Designing an antibody Fv against an FHA domain

The binder covers a surface made mostly of strands, with loops around its edges, on an FHA domain-containing protein from an endosymbiont of Galathealinum brachiosum. Every structure here is a model, and every statement about binding is a prediction drawn from that model rather than a measurement.

Target sequence: MIKVSGSSMARIIQSENGQLTRQYFLKENHVSIGRSTTNLIQLDDTVISSNHAEIFIERDHHGNDIYFLMDLNSKNGSFINKDKVSCKQLKHKDRIRFGHQTFTFIDDKEYLKQNNNEKISQ

Starting Fv: VH: EVQLVESGGGLVQPGGSLRLSCSASGFTFNKYYMHWVRQVPGKGLVWISFTTGKNNFKAYADSVRGRFIISRDNAKNTLYLEMNNLRGEDTAVYYCARLLFREGDWGQGTLVTVSS VL: DIQLTQSPDSLAVSLGERATINCKSSQSLSASDRKINLLNWYQQRPGQPPRLLIHWATTRASGVPDRFSGSGFGTDFTLTITSLQAEDVAIYYCQQMYSPPFTFGQGTKLEIK

In silico complex, binder last:
């Protein structure tokens, strides 16, 4: 399916042995993450707070989507590339951890750029 | 245009209760954090509470935790503050606000006076 | 909790001159190195609700005159008002949007000398 122009797409993914095991598309302005069933991304992990973090979609002054991860004063913290964060902009391929769960942030705009460049050079 | 209109302020005795409302328009209400901020006359702004867009996480300043309850009705585009066991130091103008990152929209405020 | 300390507590500046207000955070407010710092500035004129002037430390909000500018990163931030006008008499507040609770500075009162 061809991606609709003007629609921003990003996701967080888990892979194991090179195989995608989990995928969560970030389709809303505020994507809640936590152990509670009220979260858009529910993570069944006892060391993850009931309402642990949120990912926000904002627009920069050029109209591009930019993404933030905000920790909601979780018990065990939120981490980006091994650094504990309170609020941080997510960049393509950032490694995110909540409790024992580790994800990779994929910005589909950047993913498509890489694929197009590879096709052109080959 | 974003508009926030508070109501429900008034005079209340110590130990009493009061419920503030904030009617929101001009934006997709359920996609934004909403806050209460208060200001004692002649003093500075003090953040009180917020709730997430889905109303699934709430935080409070220490001075009101356990006495105040923030909530929202996304079907009615309305934010609430239930204030219980009111004290003299709760006397203030209470503002409803849309605050997060780039948002900074405020209502006109509603005065709550806690006095015998 | 993140503490914000403004300086000075008050200042008086002649019409047409420059006013400088500082806000210092107890910890870094950087969400993207020097590019994005989650600190906002508000103006509150007498008898009015606060008005957003600057978001992300440096970006003027819509409708705010260009005599208002914000600068700084990390823990140290500055609001600058050039060509001061009578309507700029107000109390100015910084607020961090980095981590709950989303605290305010104590405010800086600006008067005409």
């Amino acid at each position: 399916m061809i991606k609709v122009s003007g629609s921003s797409m990003a996701r967080i993914i888990q892979s194991e042995n090179g195989q995608l095991t989990r995928q969560y598309f970030l389709k809303e302005n505020h994507v809640s993450i936590g152990r509670s069933t009220t979260n858009l991304i529910q993570l069944d992990d006892t060391v993850i707070s009931s309402n642990h973090a949120e990912i926000f979609i904002e627009r920069d002054h050029h109209g591009n989507d930019i993404y933030f991860l905000m920790d909601l004063n979780s018990k065990n913290g939120s981490f980006i590339n091994k650094d504990k964060v309170s609020c941080k902009q997510l960049k393509h391929k950032d490694r995110i951890r909540f409790g024992h769960q580790t994800f990779t942030f994929i910005d589909d705009k950047e993913y498509l750029k890489q694929n197009n460049n590879e096709k052109i050079s080959q | 245009e974003v508009q926030l209109v508070e109501s429900g302020g008034g005079l209340v005795q110590p130990g009493g209760s009061l419920r503030l409302s904030c009617s929101a328009s001009g934006f997709t209400f359920n996609k934004y954090y909403m806050h209460w901020v208060r200001q004692v006359p002649g003093k500075g702004l003090v953040w009180i509470s917020f709730t997430t867009g889905k109303n699934n996480f709430k935080a409070y300043a220490d001075s009101v935790r356990g006495r105040f309850i923030i909530s929202r009705d996304n079907a009615k585009n309305t934010l609430y503050l239930e204030m219980n066991n009111l004290r003299g130091e709760d006397t203030a103008v209470y503002y409803c606000a849309r605050l997060l990152f780039r948002e900074g929209d405020w209502g006109q405020g509603t005065l709550v006076t806690v006095s015998s | 909790d993140i503490q914000l300390t403004q300086s000075p507590d008050s200042l008086a500046v002649s019409l047409g001159e420059r006013a400088t207000i500082n806000c210092k955070s107890s910890q870094s407010l950087s969400a993207s190195d020097r590019k994005i710092n989650l600190l906002n500035w508000y103006q509150q004129r007498p008898g009015q609700p606060p008005r957003l002037l600057i978001h992300w430390a440096t970006t003027r909000a819509s409708g705010v005159p260009d005599r208002f500018s914000g600068s700084g990163f990390g823990t140290d931030f500055t609001l600058t008002i050039t060509s001061l006008q009578a309507e700029d008499v107000a109390i100015y507040y910084c607020q961090q949007m980095y981590s709950p609770p989303f605290t305010f500075g104590q405010g800086t009162k600006l008067e005409i000398k």

Numbering runs sequentially along each chain, with no antibody scheme applied. The target's Phe56, Phe68, Met70 and Cys87 form a hydrophobic patch under CDR-H3 and the light-chain loops. CDR-H1 and CDR-H2 reach the target's His30, Asn51, Glu54 and Leu72, while CDR-L1 lies along its Gln89. Each design is made from, and compared with, the working design, meaning the best so far.

1. Heavy-chain R102K, in CDR-H3, leaves predicted affinity about the same. Arginine forms a salt bridge with target Glu58 and a hydrogen bond to the backbone of target Arg59. Lysine keeps only the backbone bond, which suggests that the salt bridge adds little here. The starting Fv remains the working design.

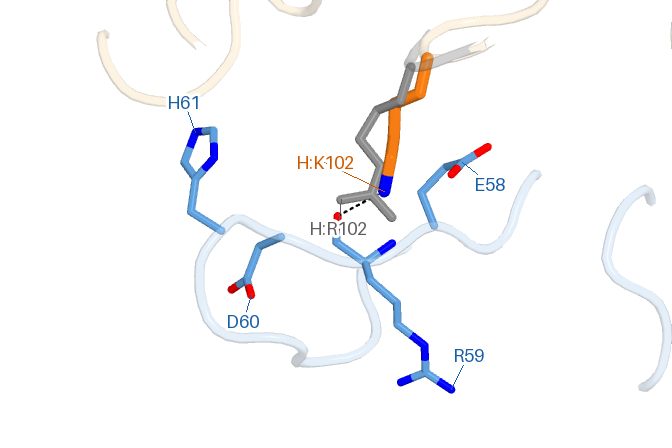
Heavy-chain R102K beside target Glu58 and Arg59, with the old side chain gray, the new one orange and target residues blue. The close-ups each come from a single predicted structure, whose polar contacts are dashed; a bond that most other predictions lack is treated as absent in the text.

2. With heavy-chain F57Y, F101M and E103Y, the modelled interface improves. In CDR-H2, Tyr57 retains phenylalanine's packing against target Asn51 and Leu72 and adds a hydrogen bond to the Leu72 backbone. In CDR-H3, Met101 still rests on target Phe56, Glu58 and Phe68 but gives up Met70 and Cys87. Tyr103 hardly reaches target Glu58, yet it removes a negative charge that sat close to that carboxylate. The added bond and the relief of repulsion are both plausible causes, though the swaps cannot be separated. All three enter the working design.

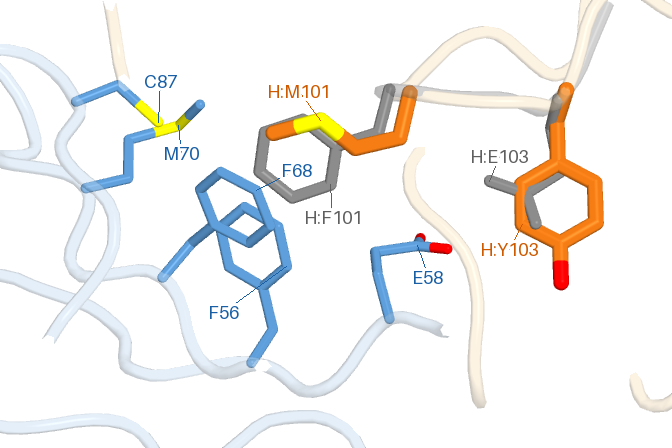
Heavy-chain F101M and E103Y with target Phe56, Glu58, Phe68, Met70 and Cys87.

3. Heavy-chain Y57K and M101L, together with light-chain D33E, make predicted affinity fall steeply. Lys57 and Leu101 keep their predecessors' contacts, although the first loses an aromatic ring and the second introduces a branch. The clearest change is in CDR-L1, where Asp33 forms a salt bridge with target Lys91 in the working design and the longer glutamate only grazes it. Matching charge evidently does not guarantee matching geometry, but any of these swaps could contribute, and none is kept.

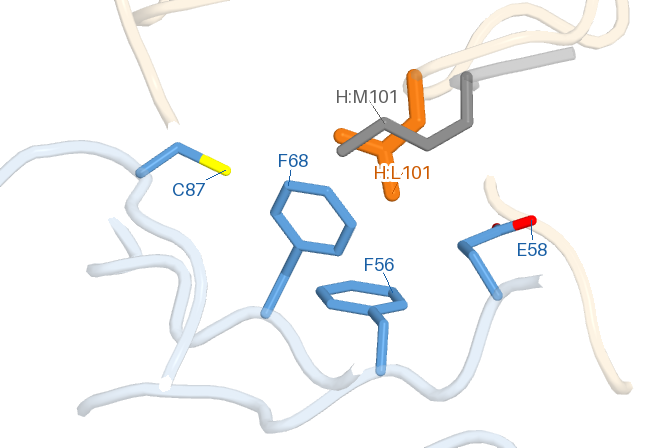
Heavy-chain M101L with target Phe56, Glu58, Phe68 and Cys87.

4. Light-chain A31T makes the Fv far less likely to bind, by the model. This CDR-L1 alanine sits against target Phe68 while its backbone hydrogen-bonds to the backbone of target Gln89. With threonine, no reliable binding pose emerges. The likely reason is space: where main chains approach this closely, a branched side chain may not fit without pushing them apart. Alanine stays.

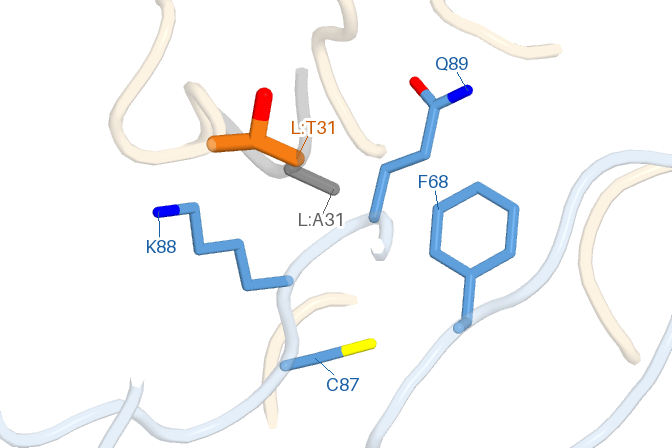
Light-chain A31T with target Phe68, Cys87, Lys88 and Gln89.

5. Combining heavy-chain Y33H with light-chain S30D leaves the modelled interface about as good as before. In CDR-H1, histidine preserves tyrosine's contact with target His30 and its hydrogen bond to Glu54, though it no longer packs against that glutamate. Light-chain Ser30 only skims target Cys87 and Lys88, and aspartate finds no lasting partner. A smaller ring that can still donate a hydrogen bond seems adequate at heavy-chain 33. The working design is unchanged.

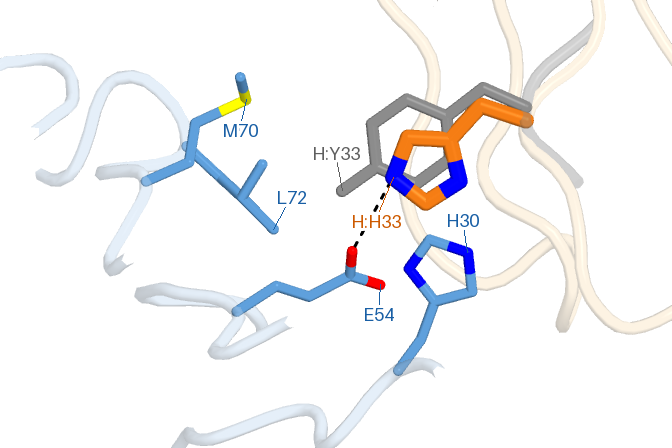
Heavy-chain Y33H with target His30, Glu54, Met70 and Leu72.

6. The design carrying heavy-chain Y57V and light-chain D33E and S99V is expected to be a much weaker binder. Val57 still touches target Asn51 and Leu72 but loses the backbone hydrogen bond, and neighboring heavy-chain Asn56 loses some of its hold on Asn51. Glu33 has no stable contact in place of the bridge to target Lys91. Closer packing of Val99 on target Ser86, in CDR-L3, does not compensate. Like design 3, this one replaces both heavy-chain Tyr57 and light-chain Asp33, so their roles remain entangled. The swaps are dropped.

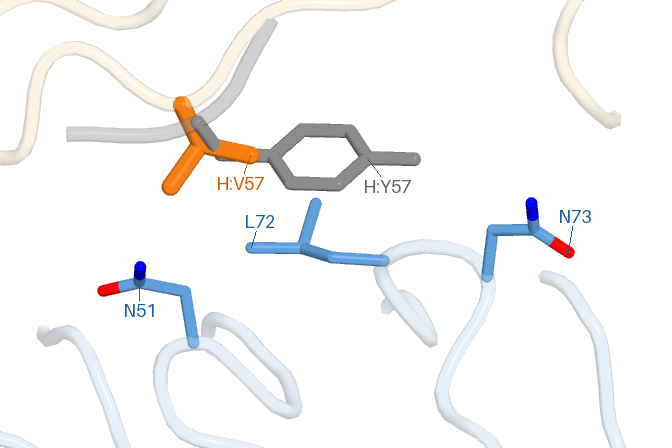
Heavy-chain Y57V with target Asn51, Leu72 and Asn73.

7. Predicted affinity holds roughly steady with light-chain Y98D. The CDR-L3 tyrosine lies against target Ser86 and Cys87, whereas aspartate hydrogen-bonds to Ser86. A polar bond may be making up for the lost packing, or the position may simply contribute little. The working design keeps tyrosine.

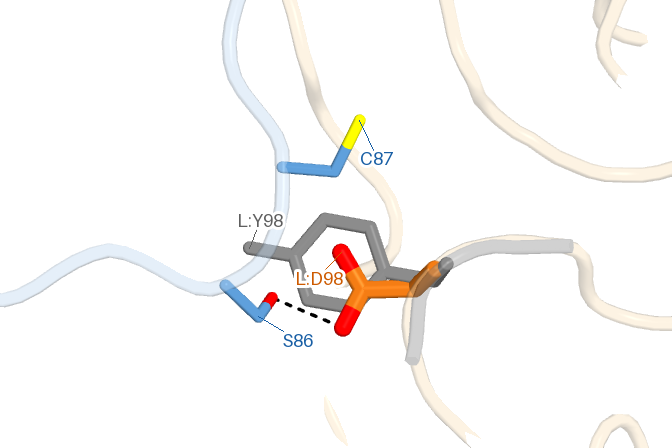
Light-chain Y98D with target Ser86 and Cys87.

8. Heavy-chain Y33D paired with light-chain S32F is predicted to destabilize the complex severely. The model cannot place this Fv with confidence, so only the old contacts can guide us. Aspartate puts a negative charge where tyrosine hydrogen-bonded to target Glu54. Phenylalanine puts a bulky ring where a small serine packed against and hydrogen-bonded to target Gln89. Repulsion, crowding or both could be responsible, and neither swap is retained.

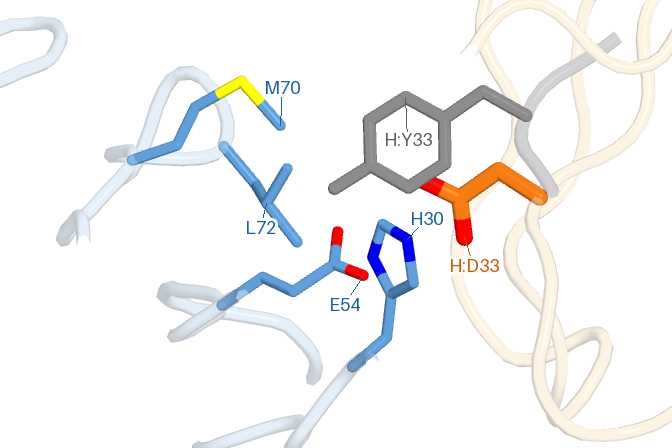
Heavy-chain Y33D with target His30, Glu54, Met70 and Leu72.

9. With light-chain I36N and Y98W, binding becomes far less likely in the model. Again there is no dependable pose. Asparagine replaces a CDR-L1 isoleucine that covers target Phe68, a poor chemical match for that nonpolar ring, and tryptophan adds bulk beside target Ser86 and Cys87. Position 98 accepts aspartate, but that says little about a larger residue, so either swap may be at fault. Both are discarded.

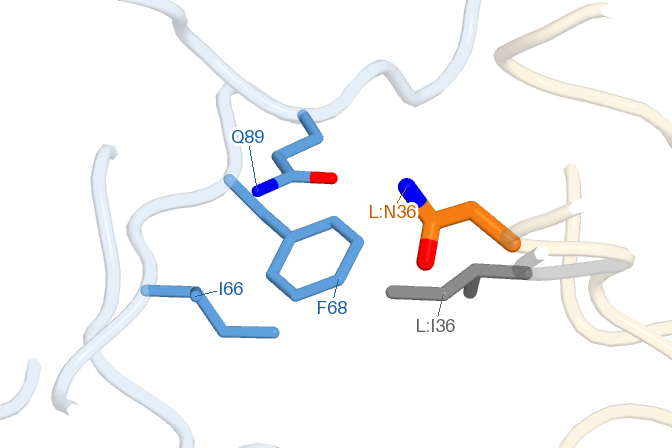
Light-chain I36N, overlaid on the earlier design's pose, with target Ile66, Phe68 and Gln89.

10. Predicted affinity rises with heavy-chain N56Q and L100F. In CDR-H2, glutamine keeps the backbone hydrogen bond to target Asn51 but exchanges asparagine's other contacts there for a hydrogen bond to target Ser32, consistent with its longer reach. In CDR-H3, phenylalanine takes over from leucine against target Phe56, offering one aromatic ring to another. Either could help, and the pair is carried into the working design.

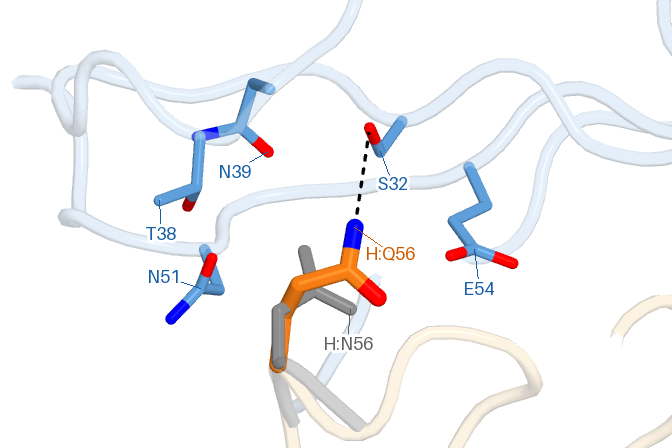
Heavy-chain N56Q with target Ser32, Thr38, Asn51 and Glu54.

11. The modelled interface deteriorates on adding heavy-chain Y33F and F100L and light-chain T59A. Phe33 packs against target His30 and Glu54 but lacks the hydroxyl to hydrogen-bond to the glutamate, a bond that histidine preserved in design 5. Leu100 still meets target Phe56. In CDR-L2, Ala59 gives up threonine's hydrogen bond and most of its contact with target His61. The lost polar bonds are a reasonable explanation, though no swap is tested alone. The working design stands.

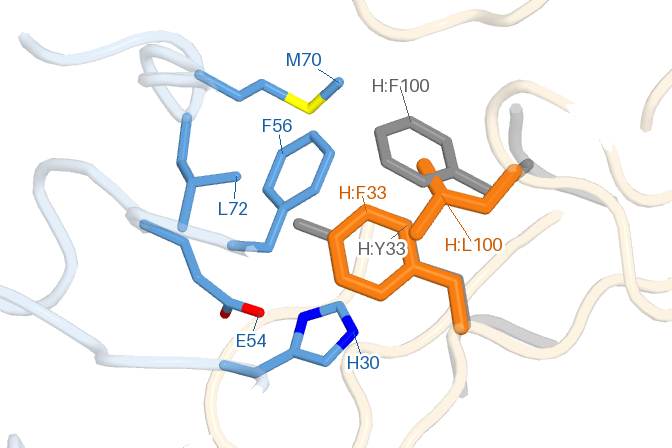
Heavy-chain Y33F and F100L with target His30, Glu54, Phe56, Met70 and Leu72.

12. Light-chain Y98F is expected to bind about as well as the working design. Phenylalanine covers target Ser86 and Cys87 just as tyrosine does, so this hydroxyl appears dispensable. Elsewhere, heavy-chain Lys31 loses its backbone hydrogen bond to target His30 at no evident cost. The swap is not adopted.

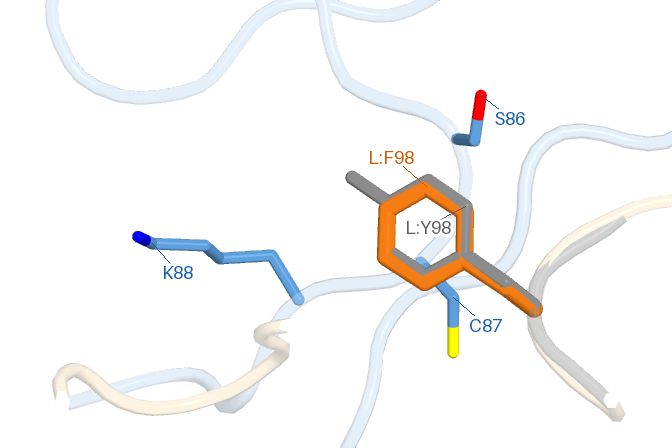
Light-chain Y98F with target Ser86, Cys87 and Lys88.

13. Heavy-chain Q56N and F100S with light-chain S30D have little net effect on predicted affinity. Asn56 trades the bond to target Ser32 for closer contact with Asn51. Ser100 no longer reaches target Phe56, and Asp30 loses the backbone hydrogen bond that serine now makes to target Lys88. Light-chain Trp56 also leaves target Phe68, while heavy-chain Arg102 gains packing on Glu58. The contacts do not explain why so many losses are tolerated, but the result argues against an essential ring at heavy-chain 100. Nothing is carried forward.

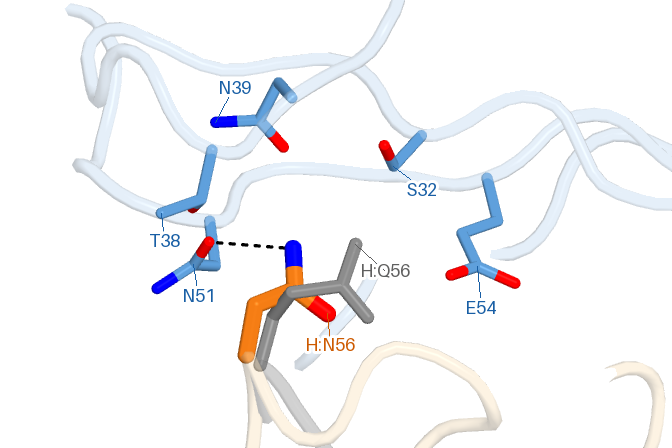
Heavy-chain Q56N with target Ser32, Thr38, Asn51 and Glu54.

14. Light-chain P100I is predicted to stabilize the complex. In the working design this CDR-L3 proline only brushes target Asn73, whereas isoleucine packs against both Leu72 and Asn73. Heavy-chain Tyr33 also gains contact with target Met70. The gain belongs to this single swap, probably because the longer nonpolar side chain fills space beside the target's leucine. Ile100 joins the working design.

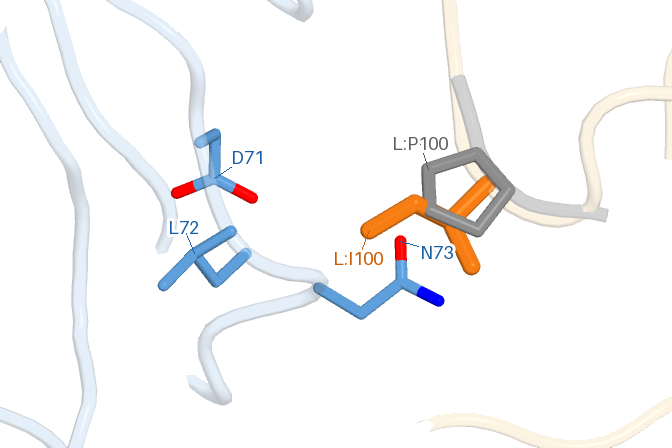
Light-chain P100I with target Asp71, Leu72 and Asn73.

15. Light-chain Y98F, now alongside Ile100, leaves the predicted stability of the complex much as it was. Either ring rests on target Ser86. In CDR-L1, Ser30 loses its backbone bond to target Lys88 and Asp33 its salt bridge to target Lys91. That cautions against blaming the broken bridge alone for designs 3 and 6. Tyrosine remains.

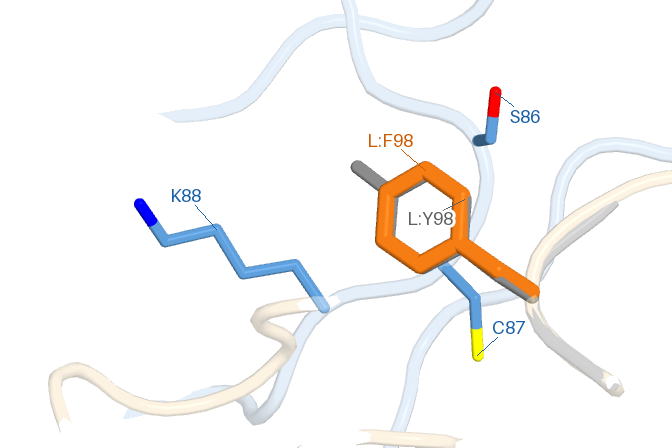
Light-chain Y98F with target Ser86, Cys87 and Lys88.

16. With light-chain Y98F and S99A together, the Fv is about equally likely to bind, by the model. Phe98 maintains the packing on target Ser86, which position 99 scarcely touches as either serine or alanine. Heavy-chain Tyr33 leaves target Met70, and light-chain Ser30 again loses its bond to target Lys88. Neither removed hydroxyl seems important, and the working design stays as it is.

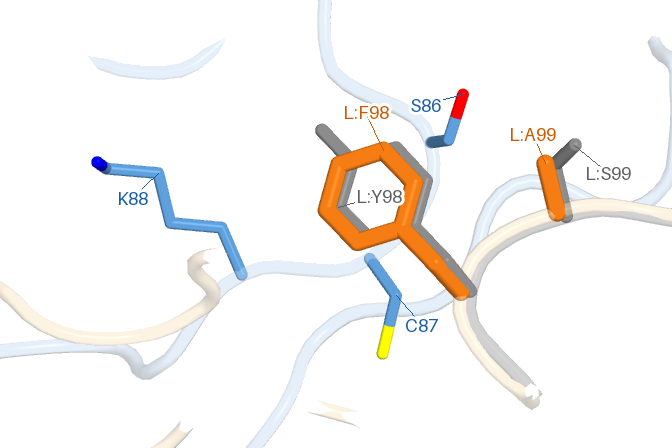
Light-chain Y98F and S99A with target Ser86, Cys87 and Lys88.

17. Heavy-chain Q56N on its own brings no clear change in predicted affinity. Asparagine gives up the bond to target Ser32 and regains its packing and additional hydrogen bond with target Asn51. The two amides seem interchangeable here. That might point to L100F as the source of the gain in design 10, but the tolerance of serine in design 13 leaves the question open. Glutamine is retained.

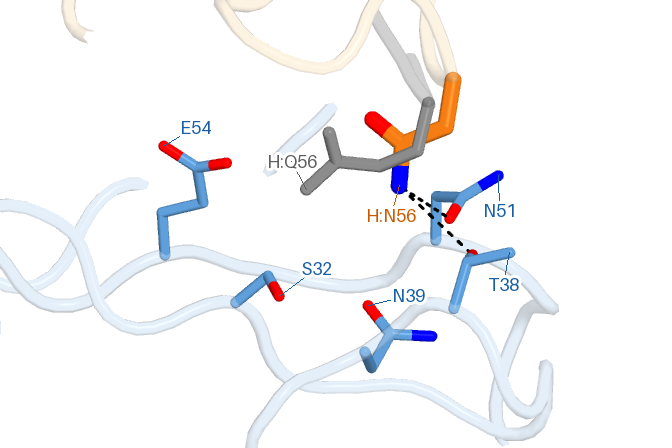
Heavy-chain Q56N with target Ser32, Thr38, Asn51 and Glu54.

The best Fv overall is design 14, which carries heavy-chain N56Q, F57Y, L100F, F101M and E103Y and light-chain P100I. Its interface is modelled with confidence, and it is expected to be a far stronger binder than the starting Fv.

Final Fv: VH: EVQLVESGGGLVQPGGSLRLSCSASGFTFNKYYMHWVRQVPGKGLVWISFTTGKNQYKAYADSVRGRFIISRDNAKNTLYLEMNNLRGEDTAVYYCARLFMRYGDWGQGTLVTVSS VL: DIQLTQSPDSLAVSLGERATINCKSSQSLSASDRKINLLNWYQQRPGQPPRLLIHWATTRASGVPDRFSGSGFGTDFTLTITSLQAEDVAIYYCQQMYSIPFTFGQGTKLEIK

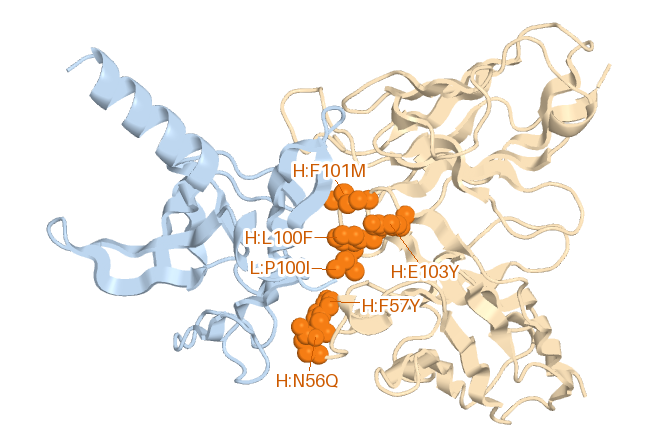
The whole final complex, with the target pale blue, the binder pale orange and side chains that differ from the start as orange spheres.

For this target, the predictions favor nonpolar cover over the hydrophobic patch, with well-placed hydrogen bonds around it. Heavy-chain Met101 and light-chain Ile36 and Trp56 cover target Phe68, and light-chain Leu38 and Phe102 meet target Cys87 and Met70. The clearest single-swap lessons both concern fit. Light-chain 31 is best left as alanine, where the backbone pairs with target Gln89, while light-chain 100 benefits from isoleucine reaching target Leu72 and Asn73.

Combined swaps give more tentative support to a hydrogen-bonding ring at heavy-chain 33 facing target Glu54, tyrosine at heavy-chain 57 beside target Leu72, and a neutral residue at heavy-chain 103 near target Glu58. They also favor keeping light-chain Ser32, Asp33 and Thr59 opposite target Gln89, Lys91 and His61, respectively. There is more latitude at heavy-chain 56, 100 and 102 and light-chain 30 and 98, at least among the side chains tolerated here. The models argue against added bulk next to target Gln89 and, less firmly, against acidic residues facing the target's glutamates or polar replacements for the cover on its Phe68.